# Redesigning a helical minibinder against a HigA antitoxin

The surface covered by this binder was a mostly helical patch of isoleucine, phenylalanine, leucine and methionine, bordered by acidic side chains and a threonine-bearing loop. It belongs to a bacterial addiction module antidote protein of the HigA family.

Target sequence: MSKLPNIHPGEILLEEFLKPMEISAYRLSKDIGIPQTRTSEILKYNRRITADTALRLSKYFGTTAKFWLGLQDDYDRGEDLVA

Starting binder, 63 residues: SERARRRARARYTLRHVERDLEDVYEELVRENGGDEAAAERLLRRMRPVFFAVVARLRAILAQ

Predicted structure:
């Protein structure tokens, strides 16, 4: 199997959390207190998840902040998915 | 293919979710005097979204 392209943490947030839970980008932005443009850019793979955003997501979804930062660290290092 | 990417994404996400749950579980066991049942109960209460994510991802990978 060939390796798949590096995965942005915004793809995980969108496809594995927001879509299955039917949470809009607008609702997420309002609920965690960040600008809608920042959320939109993350979900379009155009902005990294900062420590502040990771903390807000962790409180909202009941994760650790380390979970979101680890996804970002993987992306920053250029790690590919193995199919 | 989209199927291969969806499955690879599921495996990747599951690995990170499970590691996060394991780290928190181990801390909860220590905080509760080694009581694994109490730690698991607390973890499930604290992380309901993660447990729902795990169930969904495992179902995808079972197909």
């Amino acid at each position: 199997m060939s390796k798949l392209p590096n995965i942005h943490p915004g793809e995980i947030l969108l496809e594995e959390f927001l879509k299955p839970m039917e949470i809009s980008a607008y609702r997420l932005s309002k609920d965690i207190g960040i600008p809608q443009t920042r959320t939109s850019e993350i979900l379009k793979y155009n902005r990294r998840i900062t420590a502040d955003t990771a903390l807000r997501l962790s409180k909202y979804f009941g994760t650790t902040a380390k979970f979101w930062l680890g996804l970002q660290d993987d992306y920053d290092r250029g790690e590919d998915l193995v199919a | 293919s989209e199927r291969a990417r969806r499955r690879a994404r599921a495996r990747y996400t599951l690995r990170h979710v499970e590691r996060d749950l394991e780290d928190v579980y181990e801390e909860l066991v220590r905080e509760n005097g080694g009581d694994e049942a109490a730690a698991e109960r607390l973890l499930r209460r604290m992380r309901p979204v993660f447990f729902a994510v795990v169930a969904r991802l495992r179902a995808i990978l079972a197909q």

Binder helix 1 ran from the target's Glu11 across Ile12, Leu71 and Phe67, while helix 3 lay against target Glu16, Phe17 and Met21. All structures and binding outcomes here were computed, and none was measured. Each round applied substitutions to the working design, meaning the best binder so far. Substituted residues are always the binder's, and their contact partners are the target's.

## Round 1: R9E, D20S, R56V

R9E replaced an arginine salt-bridged to target Glu11 and Glu16, D20S a hydrogen-bond partner of Thr64, and R56V another arginine paired with Glu16. Predicted affinity was far lower. The variant could not be placed reliably, plausibly because it lost two positive charges and brought a carboxylate toward an acidic patch.

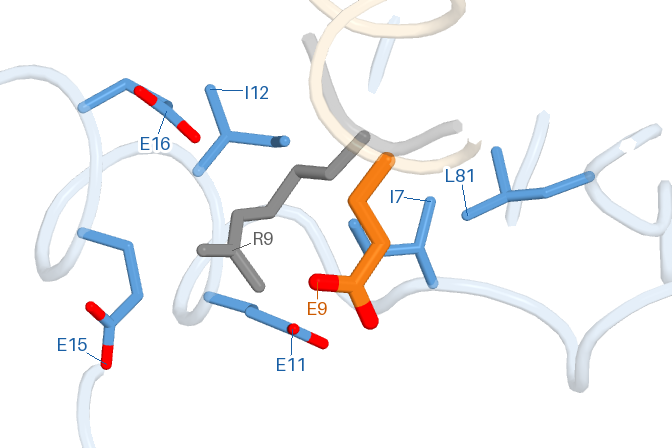
R9E overlaid on the earlier pose, with the old side chain gray, the new one orange, and target residues including Glu11, Glu15 and Glu16 blue. These views use one predicted model apiece and draw its polar contacts as dashes; only those that persist from model to model count as bonds in the text.

## Round 2: D23S, R56Q, L57Y

D23S changed a residue with no stable contact, R56Q a salt-bridge partner of target Glu16, and L57Y a leucine grazing that glutamate. The set was predicted to destabilize the complex greatly. Tyr57 hydrogen-bonded to Glu16, but Gln56 disengaged and binder Val49 and Val53 left Phe17. A neutral hydrogen bond apparently could not cover those losses.

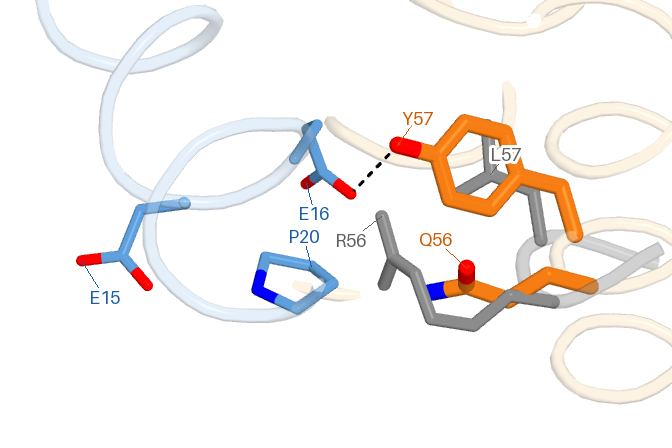
R56Q and L57Y beside target Glu15, Glu16 and Pro20.

## Round 3: R5Y, H16R, A55R

Before R5Y, H16R and A55R, Arg5 paired with target Glu11, His16 touched Phe67 and Leu71 while hydrogen-bonding to Asp74, and Ala55 had no regular partner. The variant was far inferior by the score. No dependable binding pose emerged, so the contacts offered no explanation.

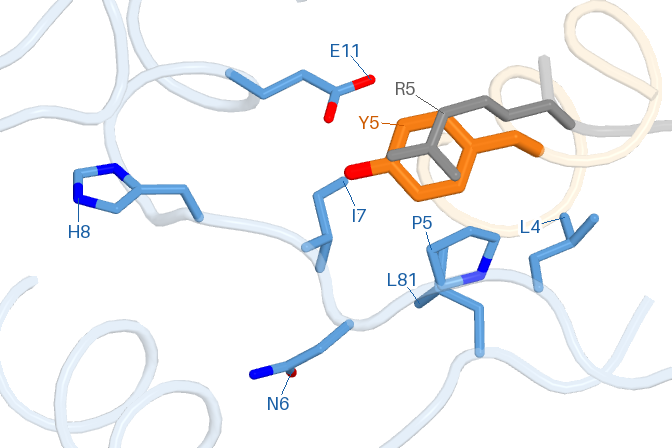
R5Y overlaid on the earlier pose, near target Pro5, Ile7 and Glu11.

## Round 4: R9T, V49I, R56A

R9T and R56A removed both arginines around target Glu16, and V49I enlarged a valine resting on Phe17, Met21 and Phe61. These were expected to reduce affinity sharply. The pose was again uncertain, suggesting that losing the arginines was costly even without an added negative charge.

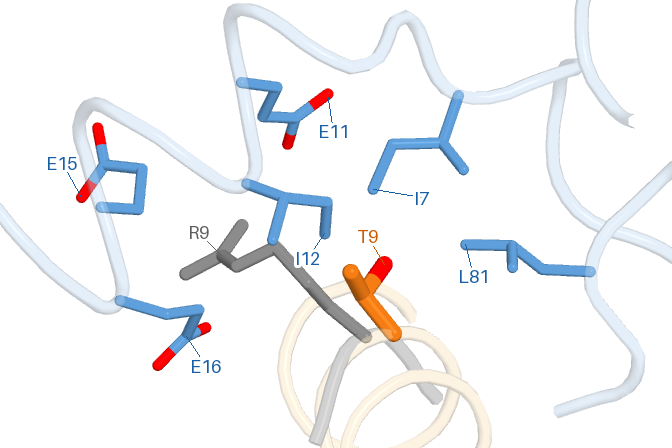
R9T overlaid on the earlier pose, near target Glu11, Ile12 and Glu16.

## Round 5: Y12W, M46L, V49M

Y12W replaced a tyrosine nestled against target Ile7, Ile12, Leu71 and Leu81 and hydrogen-bonded to Asp74. M46L altered a marginal contact with Gly62, and V49M the valine on Phe17, Met21 and Phe61. Predicted affinity was lower. Trp12 reached Glu79 but lost Ile12, Leu71 and the hydrogen bond, while Met49 lost Phe17. The larger side chains probably fitted less well.

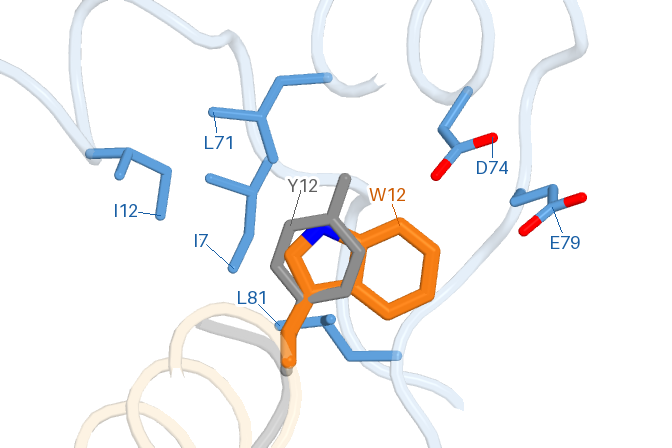
Y12W among target Ile7, Ile12, Leu71 and Asp74.

## Round 6: R5F, R9N, D23Y

R5F and R9N replaced both arginines paired with target Glu11, and D23Y put a ring at an unengaged position. They were predicted to destabilize the complex severely. Phe5 touched Glu11 and Tyr23 reached Thr64, but Asn9 kept only Ile7 and a hydrogen bond to Glu11. Asparagine likely lacked the reach and charge this site favored.

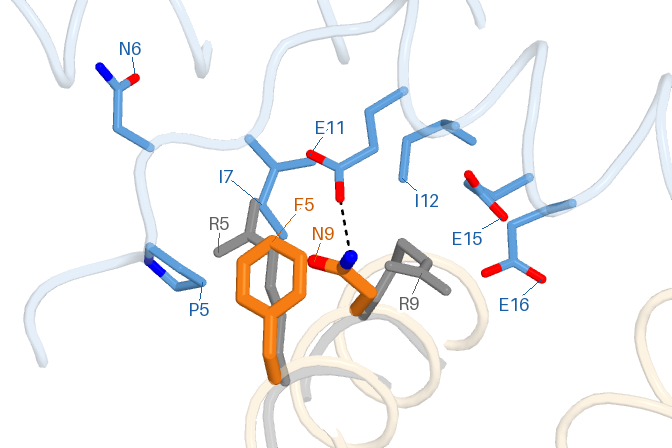
R9N and R5F near target Ile7, Glu11 and Glu16.

## Round 7: D23Y, V49F, F50M

D23Y returned with V49F, at the valine on target Phe17, Met21 and Phe61, and F50M, at a ring touching Phe17, Thr63 and Phe67. Predicted affinity was essentially unchanged, and the starting sequence remained the working design. Tyr23 gained Thr64, Phe49 lost Phe17, and Met50 lost Phe67. This region seemed to tolerate other hydrophobic shapes, though gains and losses may have cancelled.

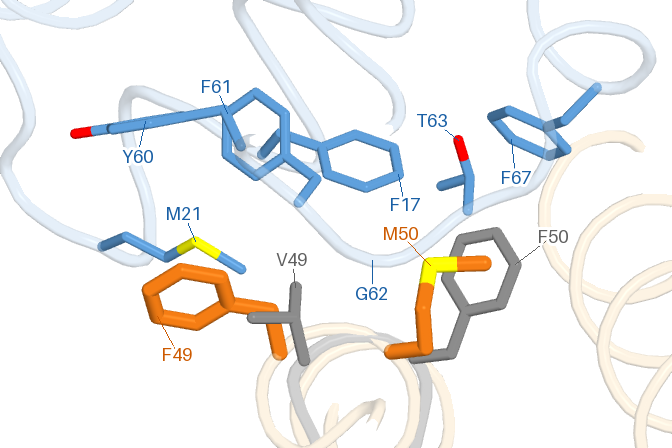
F50M and V49F beside target Phe17, Met21, Phe61 and Thr63.

## Round 8: R5N, Y12W

R5N removed a salt bridge to target Glu11, and Y12W again replaced the tyrosine bonded to Asp74. The pair was inferior by the score. Asn5 found no lasting partner, and Trp12 touched only Ile7 and Asp74, with no hydrogen bond. As in round 5, the indole appeared unable to reproduce tyrosine's fit.

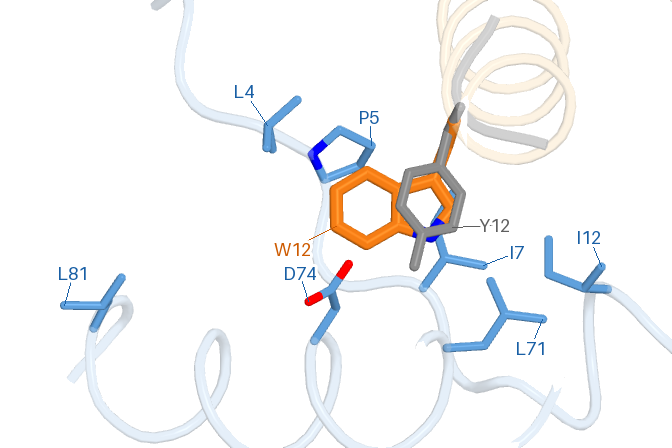
Y12W with target Ile7, Leu71, Asp74 and Leu81.

## Round 9: R11A, R47M

R11A trimmed an arginine with no stable contact. R47M replaced a loop arginine that touched target Thr63 and hydrogen-bonded to the Gly62 backbone. Together they were predicted to stabilize the complex, and both entered the working design. Ala11 touched Ala83, Met47 rested on Thr63, and binder Asp20 shifted its packing from Thr64 to Phe67, bonding to that backbone. Methionine may suit threonine's methyl group, but neither substitution was tested alone.

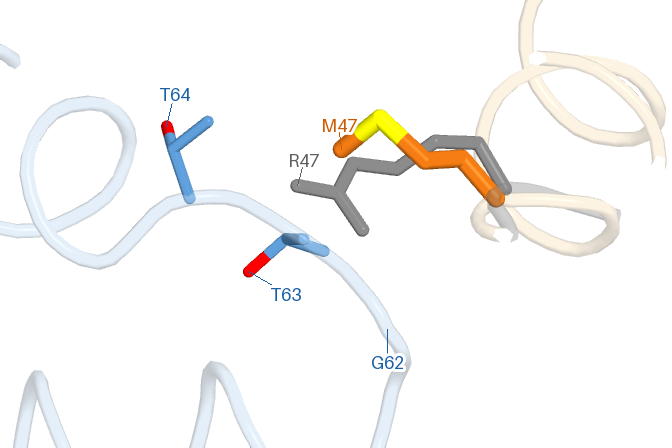
R47M beside target Gly62, Thr63 and Thr64.

## Round 10: F50L, V53I, L57A

F50L, V53I and L57A changed helix 3, where Phe50 touched target Thr63 and Phe67, Val53 touched Phe17, and Leu57 brushed Glu16. Predicted affinity was much lower. Leu50 kept only Thr63, Ile53 stayed on Phe17, Ala57 had no partner, and binder Arg9 stopped packing against Glu16. These modest shifts did not clearly explain so large a drop.

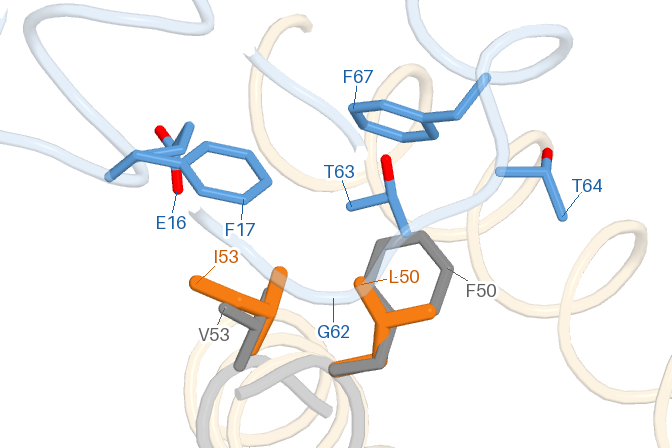
F50L and V53I near target Phe17, Thr63 and Phe67.

## Round 11: R15I, M47H, R56I

R15I changed a residue skimming target Val82 and Ala83, M47H the methionine on Thr63, and R56I the arginine holding Glu16 and Pro20. The combination was expected to reduce affinity greatly. Ile15 was unengaged, His47 moved to the Gly62 backbone, and Ile56 only grazed Pro20. Losing the Glu16 salt bridge was a likely contributor.

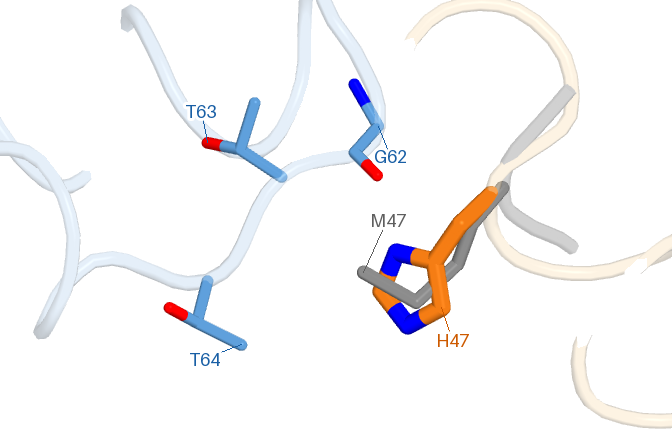
M47H at the target loop of Gly62, Thr63 and Thr64.

## Round 12: R5I, M47Q

R5I replaced the arginine on target Leu4 and Glu11, and M47Q the methionine on Thr63. By the score, the result was inferior. Ile5 lost both partners, while Gln47 traded Thr63 for a hydrogen bond to the Gly62 backbone. Either could have mattered: isoleucine cannot hydrogen-bond to glutamate, and an exposed backbone bond competes with water.

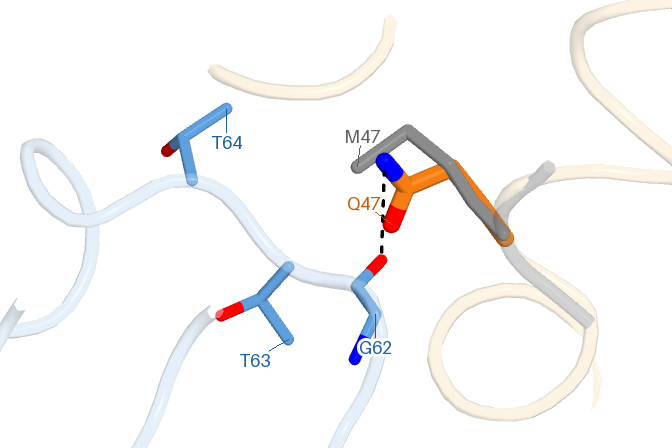
M47Q alongside target Gly62 and Thr63.

## Round 13: R5W, Y12I, V49F

R5W changed a partner of target Leu4 and Glu11, Y12I the tyrosine spanning the hydrophobic patch to Asp74, and V49F the valine on Phe17, Met21 and Phe61. Predicted affinity fell steeply. Trp5 lay on Pro5 and Ile7 and bonded to Glu11, and Phe49 retained valine's partners. Ile12 of the binder, however, touched only target Ile7 and Asp80, making the missing tyrosine the likeliest cause.

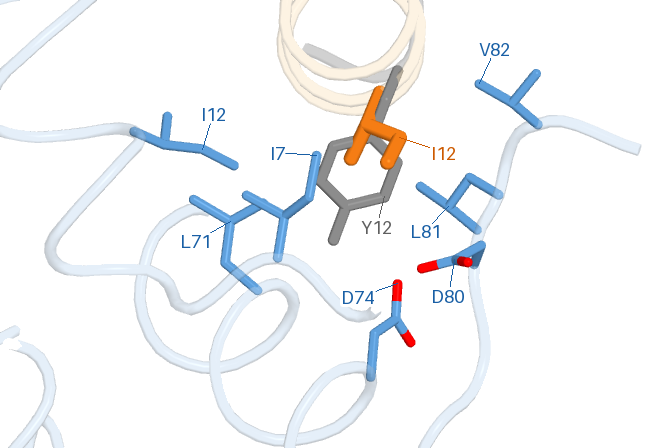
Y12I among target Ile7, Leu71, Asp74 and Asp80.

## Round 14: R9M, R15I, M47K

R9M replaced the arginine bridging target Glu11 and Glu16, R15I a light contact with Val82 and Ala83, and M47K the methionine on Thr63. This was predicted to destabilize the complex strongly. Ile15 disengaged and Lys47 turned to Gly62. Met9 preserved packing against Ile7, Glu11, Ile12 and Glu15 but formed no salt bridges, hinting that length without charge was insufficient.

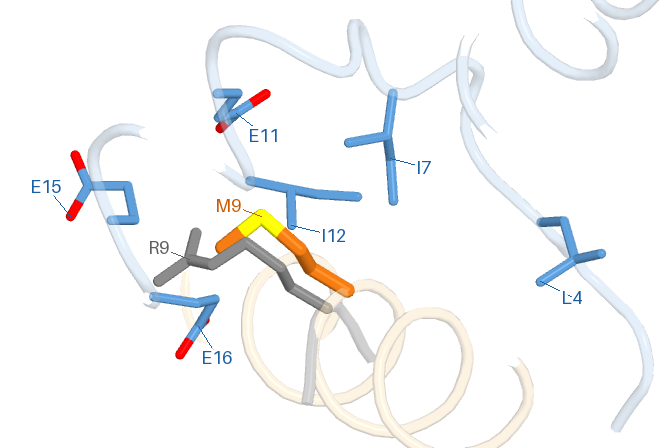
R9M facing target Ile7, Glu11, Ile12, Glu15 and Glu16.

## Round 15: R5Y, F50S, R56F

R5Y and R56F put rings in place of arginines paired with target Glu11 and Glu16, respectively, and F50S removed the ring on Thr63 and Phe67. The three were expected to reduce affinity. Tyr5 hydrogen-bonded to Glu11, Ser50 made only faint contacts, and Phe56 kept Pro20 without Glu16. Lost hydrophobic packing and lost charge pairing may both have contributed.

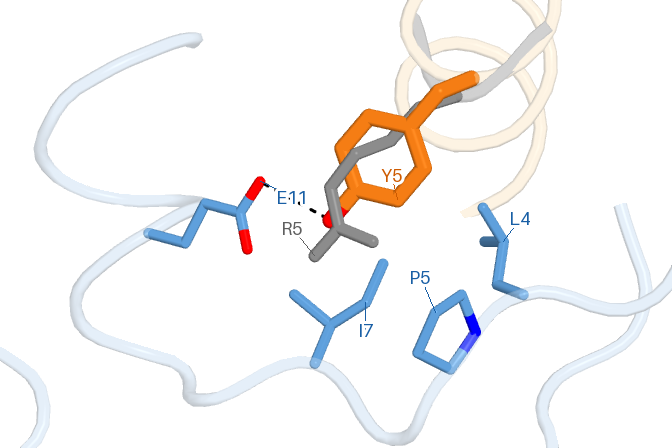
R5Y near target Leu4, Pro5 and Glu11.

## Round 16: H16K, V53I, L57D

H16K replaced the histidine lying on target Phe67 and Leu71 and hydrogen-bonded to Asp74. V53I enlarged the valine on Phe17, and L57D changed the leucine brushing Glu16. Predicted affinity was higher, and all three joined the working design.

Lys16 kept both hydrophobic contacts and formed a salt bridge with Asp74, Ile53 stayed on Phe17, and binder Thr13 gained a hydrogen bond to Glu16. Lysine's nonpolar stem and charged tip plausibly helped, although its effect was not isolated. Asp57 sat near the like-charged Glu16, so it may simply have been tolerated.

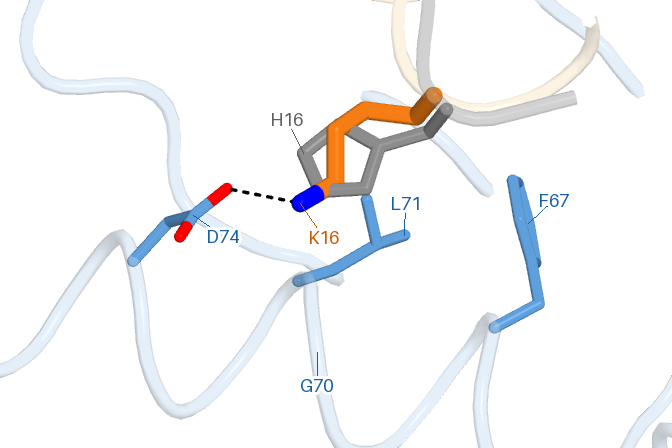
H16K with target Phe67, Leu71 and Asp74.

## Round 17: K16F, I53Y, R56H

K16F and R56H replaced the salt-bridge partners of target Asp74 and Glu16, and I53Y enlarged the residue on Phe17. The variant proved far inferior by the score. Phe16 added packing against Gly70 and Tyr53 bonded to the Glu16 backbone, but His56 had no stable partner. Extra aromatic surface apparently did not repay two lost ion pairs.

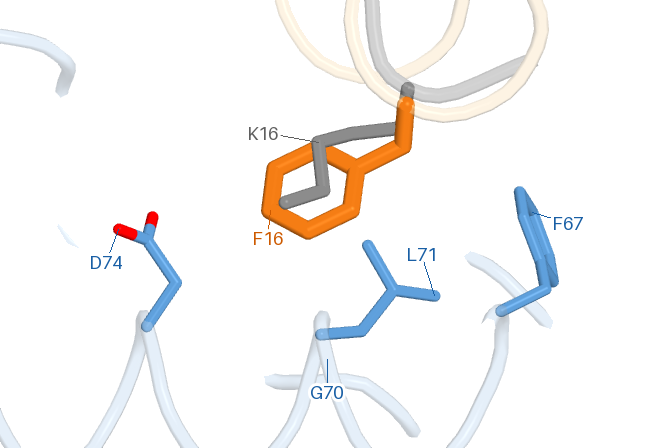
K16F against target Phe67, Gly70, Leu71 and Asp74.

## Round 18: R5Y, D57L

R5Y replaced an arginine now engaging the target's Asn6 backbone and Glu11, and D57L restored leucine beside Glu16. The pair was predicted to destabilize the complex. Tyr5 touched Pro5 and bonded to Glu11, and Leu57 grazed Glu16. Binder Thr13 lost its Glu16 hydrogen bond and Val49 left Phe17, changes that perhaps outweighed any relief of charge repulsion.

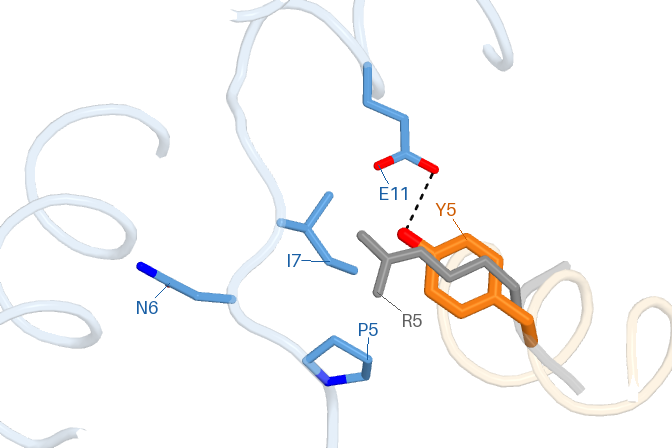
R5Y beside target Pro5, Asn6 and Glu11.

## Round 19: E2R, R5H, F50L

E2R reversed a charge with no stable contact, R5H changed the partner of target Asn6 and Glu11, and F50L shrank the residue on Thr63 and Phe67. They were expected to enhance affinity and were carried forward. His5 packed against Glu11 and hydrogen-bonded to it, and Leu50 touched Phe17 and Thr63. Arg2 stayed unengaged but may have improved long-range attraction to the acidic surface. Leu50 had not reached Phe17 in round 10, so its value probably depended on context.

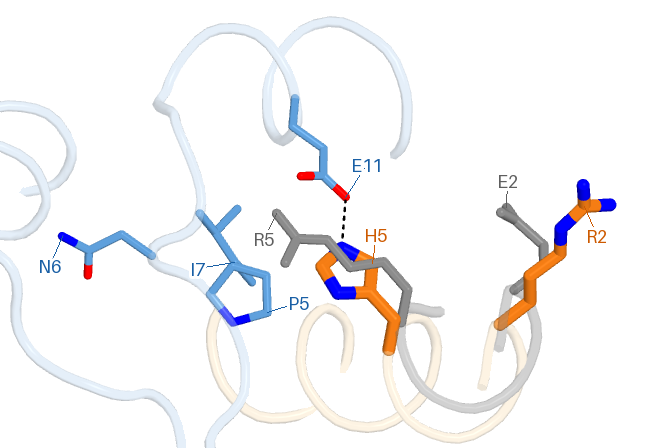
R5H and E2R with target Pro5, Asn6, Ile7 and Glu11.

## The resulting design

The best design overall came from round 19 and carried E2R, R5H, R11A, H16K, R47M, F50L, V53I and L57D. Its predicted affinity was far higher than the starting binder's, and its interface was modelled with confidence.

Final sequence: SRRAHRRARAAYTLRKVERDLEDVYEELVRENGGDEAAAERLLRRMMPVLFAIVARDRAILAQ

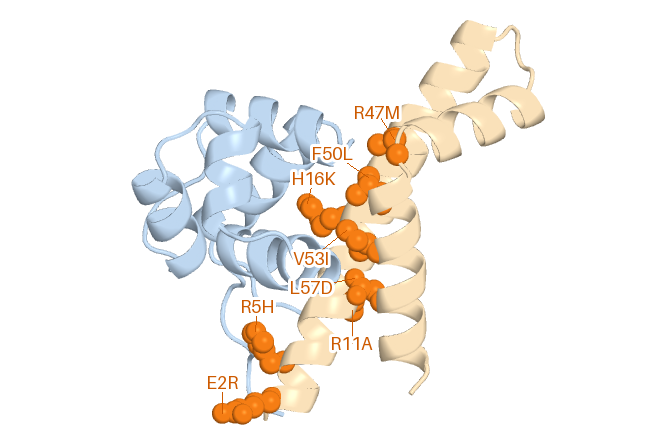
The final complex, with the target pale blue, the binder pale orange, and side chains differing from the start as orange spheres.

## What this target wants from a binder

The predictions favored side chains that crossed hydrophobic surface and ended on an acidic residue. Binder Arg9 lay over target Ile7 and Ile12 to reach Glu11 and Glu16, Arg56 held Glu16 beside Pro20, and Tyr12 and Lys16 both covered Leu71 and engaged Asp74. Every variant that replaced Arg9, Tyr12 or Arg56 fared worse, although always alongside other substitutions.

Around target Phe17, Met21 and Thr63, the models favored moderately sized nonpolar residues: binder Met47, Val49, Leu50 and Ile53. Binder Asp20 supplied hydrogen bonds to Thr64, and position 5 could meet Glu11 with arginine or, in the final context, histidine.

The predictions argued against neutral or acidic residues at binder position 9, uncharged replacements at 56, polar replacements for Met47, and exchanging Tyr12 for tryptophan or isoleucine. They also disfavored trading the salt bridges at binder positions 16 and 56 for aromatic packing.